The target is a type II toxin-antitoxin system RelE/ParE family toxin from bacteria.

Target sequence: MYKIEYLPCALDDLKEIAGYIMDKLDNPIAAENLVKEIVEKVDLLSDFPYSAPCYMPIKSLTHEYRKLLVKNYFIFYKVNETEKTVTVARIIYARRNIGTLLENT

Starting nanobody, numbered sequentially along the chain: EVQLVESGGGVVQPGGSLRLSCAASGFTFSRYFMSWVRQAPGKGPEWVSSIFFSSGVALYADSVKGRFTISRDNSKNTLYLQMNSLRPEDTALYYCAKEDYDRSGREYSSQGTLVTVSS

The two are predicted to dock like this:
Amino acid sequence: MYKIEYLPCALDDLKEIAGYIMDKLDNPIAAENLVKEIVEKVDLLSDFPYSAPCYMPIKSLTHEYRKLLVKNYFIFYKVNETEKTVTVARIIYARRNIGTLLENT
Amino acid sequence: EVQLVESGGGVVQPGGSLRLSCAASGFTFSRYFMSWVRQAPGKGPEWVSSIFFSSGVALYADSVKGRFTISRDNSKNTLYLQMNSLRPEDTALYYCAKEDYDRSGREYSSQGTLVTVSS
Repeated sequence: MYKIEYLPCALDDLKEIAGYIMDKLDNPIAAENLVKEIVEKVDLLSDFPYSAPCYMPIKSLTHEYRKLLVKNYFIFYKVNETEKTVTVARIIYARRNIGTLLENT
Repeated sequence: EVQLVESGGGVVQPGGSLRLSCAASGFTFSRYFMSWVRQAPGKGPEWVSSIFFSSGVALYADSVKGRFTISRDNSKNTLYLQMNSLRPEDTALYYCAKEDYDRSGREYSSQGTLVTVSS
């Protein structure tokens, strides 16, 4: 069973995303549900750390991020097998996925 | 005019429990995430826990997971931290904080509340 940790920048990402929905969209229910779903889906990585696909930029050979999709957000994380730790590094709006869906419709 | 006032600290033996409170005013409490941050003597600040909005979704530092429970009562504008199974390494000055989502904002209480875990 792997430990889950969030880097400070990932916590800031989550705060900014949820705050935007709360403040700019004035939608507290959606803000709370998004945070809940992200936290719940990330918690599953404690048992299934390799369940999300690798994110492999063409030019990077030294970093093996995995990319978990939750709603319209990618959660980038790394697995440290030696420490048995899943580290959430960033939470980023998946603009490309929205554009891809529209193009394929 | 954000005001955050903590209470509930004290001296307790290892294995003991304490409940910290943070009374908040000057903002719409239910619309902001709240956090606990602690600072041990001679160390930098350490994030302990955050709680989101009104439902009680929360995150914890690994060092306190399973032992500490963050909660809030939006009707009383109060944030809580229930600390169980306390260890000497939990000794620190505990601050509550309002997390602002307009970039890098965090507004801390001015004094903190001291928790000392010793035999």

All structures and binding changes here are a computer model's predictions, not experimental observations.

## R31M + V57K

Binder R31 holds target M22 and forms a salt bridge with target D26, while binder V57 rests against target K36 and V39. This variant shows a large predicted loss in affinity, so the starting sequence remains the working design. No reliable complex emerges, though a lysine beside target K36 could well be repelled.

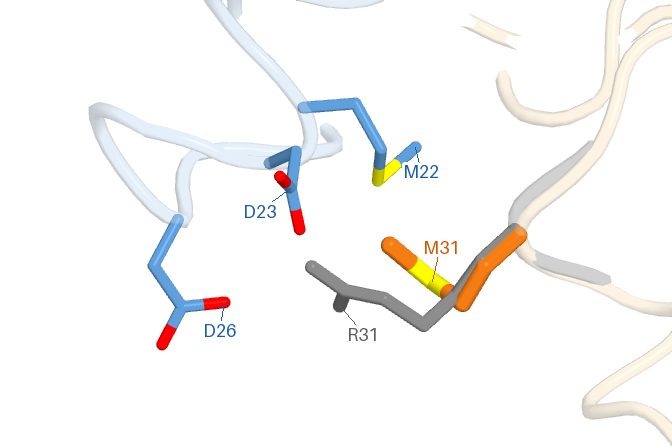
R31M laid onto the earlier pose near target M22, D23 and D26, with the old side chain gray, the new one orange and target residues blue. Dashes in these pictures mark polar contacts in a single prediction; the text follows the consensus of the predictions, so the two can differ.

## F53L + Y101G

Binder F53 sits among target A18, M22, A31 and E32, and binder Y101 lies along the target helix at K15, G19 and D23. Predicted binding goes down, and neither edit is kept. Leucine reaches target P28 but gives up A18 and A31, and glycine only grazes the helix. Removing both rings probably leaves too much surface uncovered.

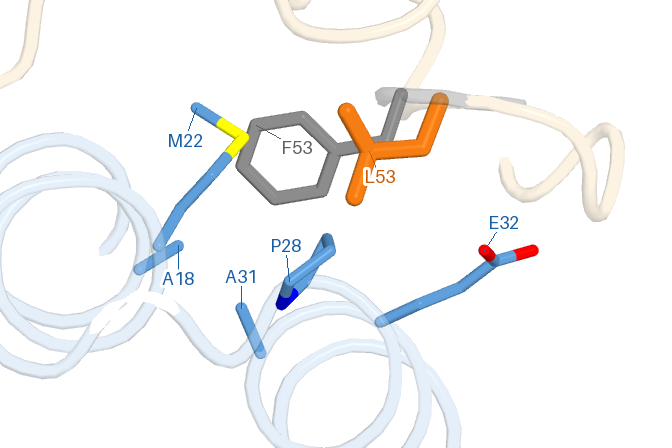
F53L among target A18, M22, P28, A31 and E32.

## R31S + S55R + G105P

Binder R31 engages target M22 and D26; the backbones of binder S55 and G105 hydrogen-bond to target E32 and K15, respectively. The computed effect on affinity is detrimental, and the working design stands. The new arginine adds a hydrogen bond to target N33, which apparently cannot repay the lost D26 salt bridge and bonds to M22 and K15.

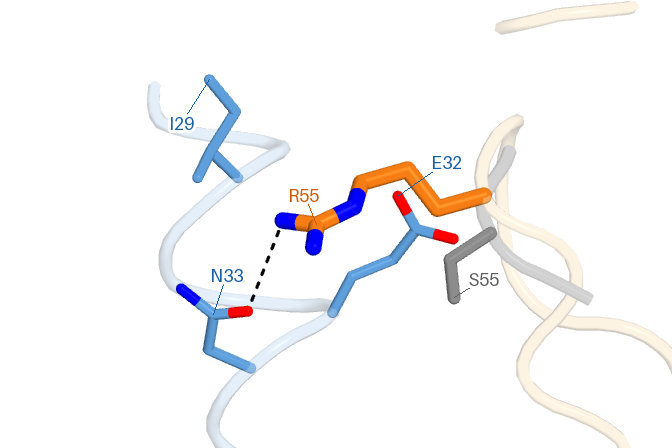
S55R beside target I29, E32 and N33.

## R31F + S55G + L59I

Here binder R31 (on target M22 and D26) and S55 (on target E32) change along with L59, which lies against target Y6 and V39. One would expect this variant to bind more weakly, so it is dropped. Phenylalanine keeps M22 but cannot pair with D26, and isoleucine loses Y6; either could be responsible. The backbone bond to E32 shifts to binder G56.

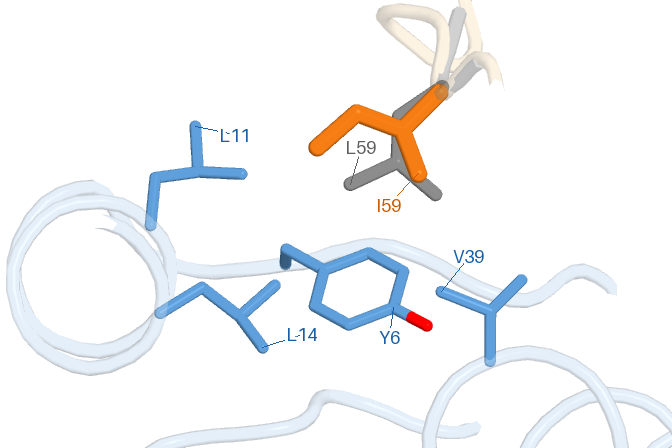
L59I near target Y6, L11, L14 and V39.

## F53W + S55N + V57D

Binder F53 spans the target helices around M22 and A31, binder S55 bonds to target E32, and binder V57 meets target K36 and V39. Following these edits, the modelled complex is far less stable, and they are discarded. The pose is too uncertain to read, but extra bulk at 53 or a charge at 57 might fit poorly.

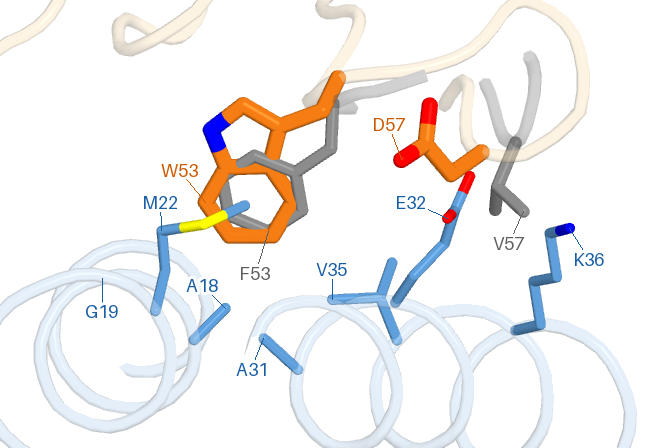
F53W and V57D with target A18, M22, E32, V35 and K36.

## F52Y + S55G + D102Y

Binder F52 touches target L14 and V35, binder S55 bonds to target E32, and binder D102 has no lasting partner. These edits seem to leave predicted affinity higher, and the variant becomes the working design.

Binder Y52 now lies against target A18, E32 and V35, and the backbones of binder G56 and V57 bond to E32. Glycine may let the loop curl around that carboxylate. Binder Y102 also hydrogen-bonds to target D23, an unlikely partner for the old aspartate. S55G has already appeared in a losing variant, so it is no guarantee by itself.

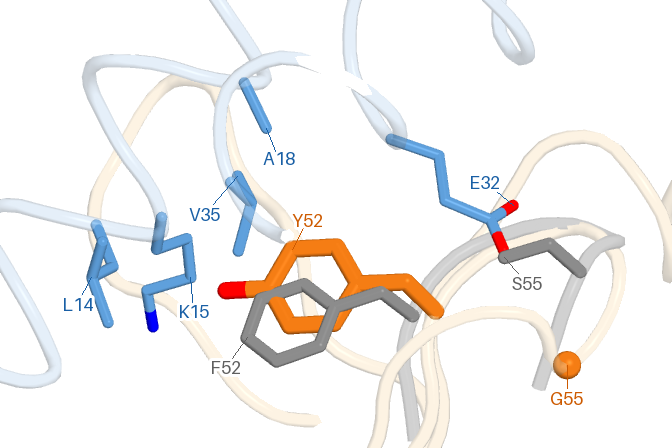
F52Y and S55G near target L14, A18, E32 and V35.

## F33E + L59W

Binder F33 leans on target K15, and binder L59 on target Y6 and V39. Modelled against the target, this variant loses a great deal of affinity and is set aside. No dependable pose explains why; tryptophan may be too large, or glutamate costly to bury even near a lysine.

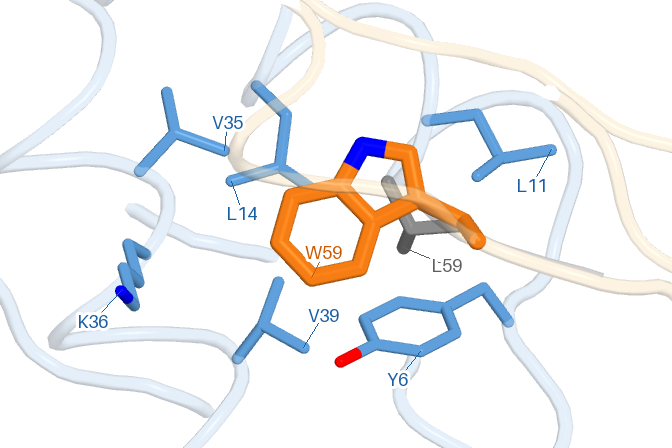
L59W laid onto the earlier pose near target Y6, L11, L14 and V39.

## Y52F + G55N + G56S

Binder Y52 contacts target A18, E32 and V35, while binder G55 brushes E32 and G56 bonds to it through the backbone. Binding is predicted to fall, leaving the working design unchanged. The ring slips back toward target L14, and binder positions 56 and 57 lose their bonds to E32. That grip may need the tyrosine, a pliable loop, or both.

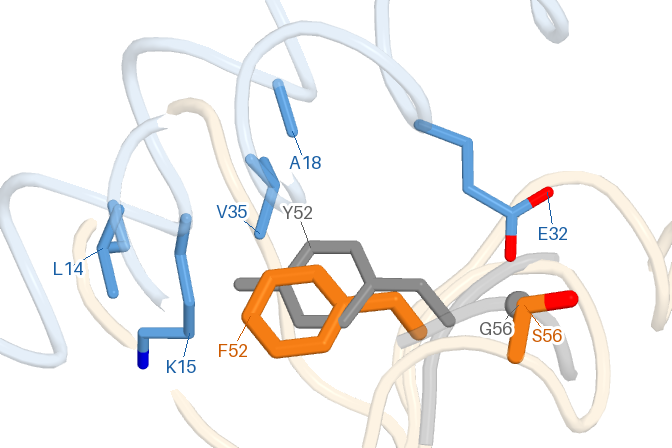
Y52F and G56S near target L14, A18, E32 and V35.

## Y52F + G55I + D100E

Binder Y52, on target A18, E32 and V35, changes alongside binder G55 and D100, which skim target E32 and K15. The predicted effect is strongly detrimental, and nothing carries forward. Isoleucine meets target E32 and K36, and the backbone of binder E100 bonds to K15, but binder residues 52 and 57 both let go of E32. The added contacts seem a poor trade for that arrangement.

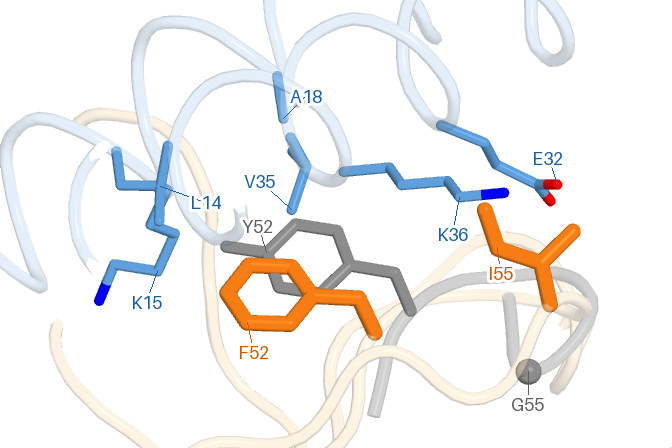
Y52F and G55I near target L14, E32, V35 and K36.

## S54D + L59K + D100N

Binder S54 bonds to target E32 through backbone and side chain, binder L59 covers target Y6 and V39, and binder D100 hardly reaches target K15. The variant is expected to bind far more weakly and is dropped. Its placement is unresolved, but an acid facing E32 and a charge on a hydrophobic patch are plausible culprits.

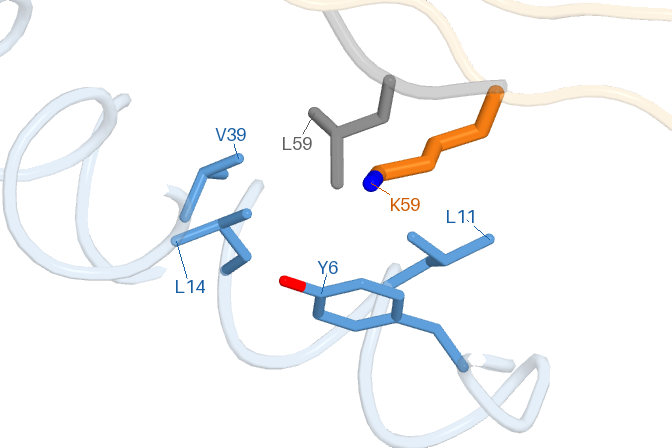
L59K with target Y6, L11, L14 and V39.

## G55Y + V57L + L59F

Binder G55 grazes target E32; binder V57 bonds to it and nestles against target V35, K36 and V39; binder L59 touches target Y6 and V39. With these edits the computed complex is much less stable, so the working design stays. Phenylalanine gains target L11, but leucine retains only V35, and binder S54 loses its backbone bond to E32. The larger side chains probably lever the loop off the helix.

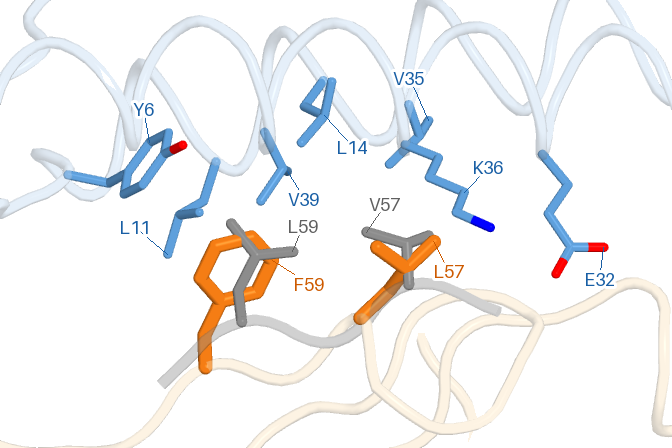
L59F and V57L near target Y6, L11, E32, V35 and V39.

## S54G + Y101W

Binder S54 hydrogen-bonds to target E32, and binder Y101 covers target G19 and M22. This pair appears to raise predicted affinity and joins the working design.

Glycine keeps the backbone bond to E32, binder G55 adds its own, and binder Y52 now bonds to the backbone of target K15. Tryptophan keeps the same partners, and its broad ring may suit the flat spot that G19 leaves on the helix. Either edit could supply the gain.

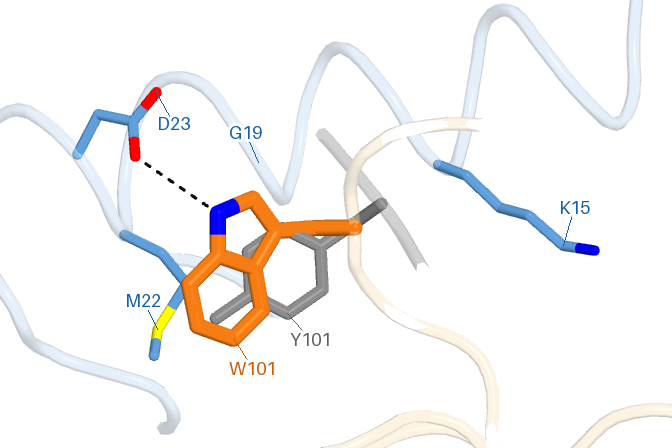
Y101W over target K15, G19, M22 and D23.

## V57L + W101Y

Binder V57 sits against target E32, V35 and K36, and binder W101 against target G19 and M22. The prediction is a large loss in affinity, and both edits are rejected. Leucine reaches target V39, but the bonds from binder G55 to E32 and binder Y52 to target K15 disappear, and the new tyrosine misses M22. Leucine may again displace the loop, though the smaller ring could share the blame.

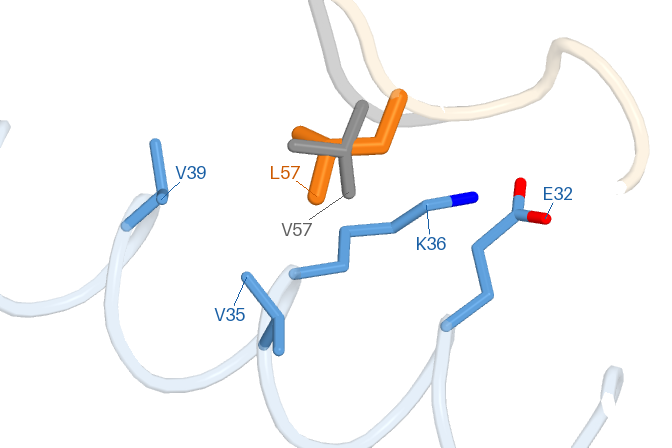
V57L against target E32, V35, K36 and V39.

## S50D + F53N + W101N

Binder S50 scarcely meets target K15, binder F53 touches target M22, P28 and A31, and binder W101 covers target G19 and M22. Predicted binding stays about the same, and the working design is retained. Aspartate forms a salt bridge with K15, and binder N53 bonds to the backbone of P28. These polar gains may offset the lost aromatic packing.

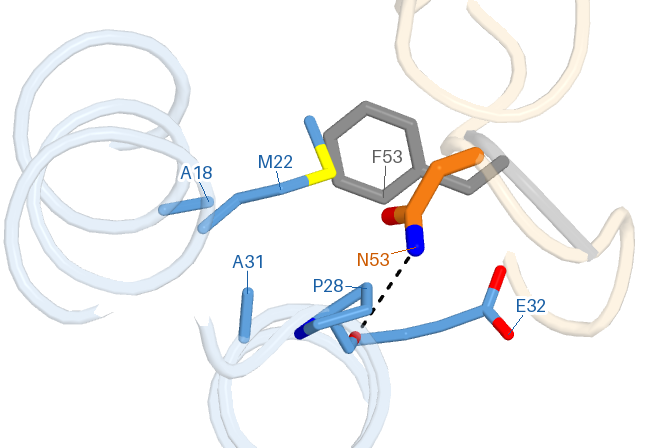
F53N among target A18, M22, P28, A31 and E32.

## F33V + G56V + R103G

Binder F33 rests on target K15 and A18, binder G56 bonds to target E32, and binder R103 forms a salt bridge with target D12. The computed effect is beneficial, making this the working design.

Binder V56 keeps its backbone bond and adds packing against target E32 and K36. Binder G103 trades the salt bridge for backbone bonds to target K15 and E16, while binder V33 has little contact. Close like-charge pairs also vanish, binder D62 with target E5 and binder R106 with target K15. Smaller side chains at 33 and 103 may let the binder settle more comfortably.

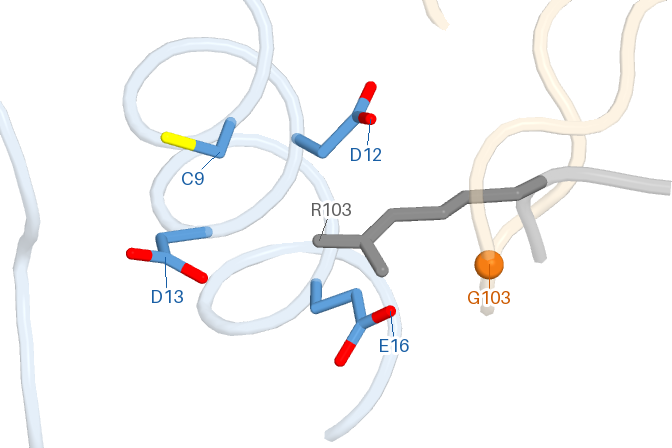
R103G near target C9, D12, D13 and E16.

## V33F + W101Y

Binder V33 just brushes target K15, and binder W101 spans target G19, M22 and D23. One would expect weaker binding from this variant, and it is not kept. Phenylalanine regains target K15 and A18, but the like-charge pairs return, binder D100 loses its bond to K15, and tyrosine misses D23. This fits a preference for less bulk at 33, more at 101, or both.

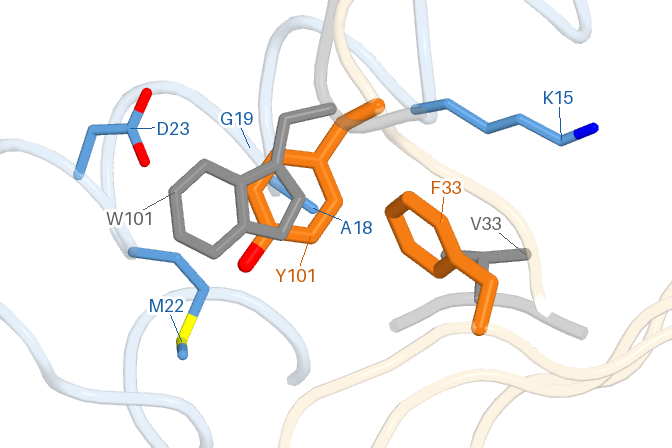
W101Y and V33F near target K15, A18, G19, M22 and D23.

## What the predictions favor

The best design carries F33V + F52Y + S54G + S55G + G56V + Y101W + D102Y + R103G and is predicted to bind far better than the start.

Final sequence: EVQLVESGGGVVQPGGSLRLSCAASGFTFSRYVMSWVRQAPGKGPEWVSSIYFGGVVALYADSVKGRFTISRDNSKNTLYLQMNSLRPEDTALYYCAKEDWYGSGREYSSQGTLVTVSS

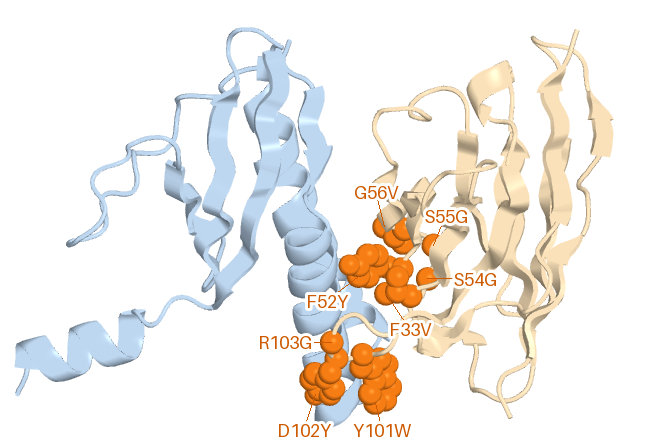
The final complex, with the target pale blue, the binder pale orange and side chains that differ from the start as orange spheres.

The predictions favor a binder that wraps target E32 in backbone hydrogen bonds from positions 54 to 57, with glycines at 54 and 55, valines at 56 and 57, and tyrosine alongside at 52. On the target helix from K15 to D23, they favor aromatic side chains at binder 53, 101 and 102, though a polar alternative at 53 and 101 holds level when an acid at 50 meets K15. Small residues at 33 and 103 go with backbone bonds to that lysine, which binder E99 also pairs with. At the edges, the favored design keeps binder R31 for target D26, binder W47 for target L11, and binder L59 for target Y6 and V39.

Because edits always come in groups, single-position lessons remain inferences. Still, the predictions argue against charge or extra bulk at 57 and 59, large side chains at 55, an acid facing target E32, and returning 52 to phenylalanine.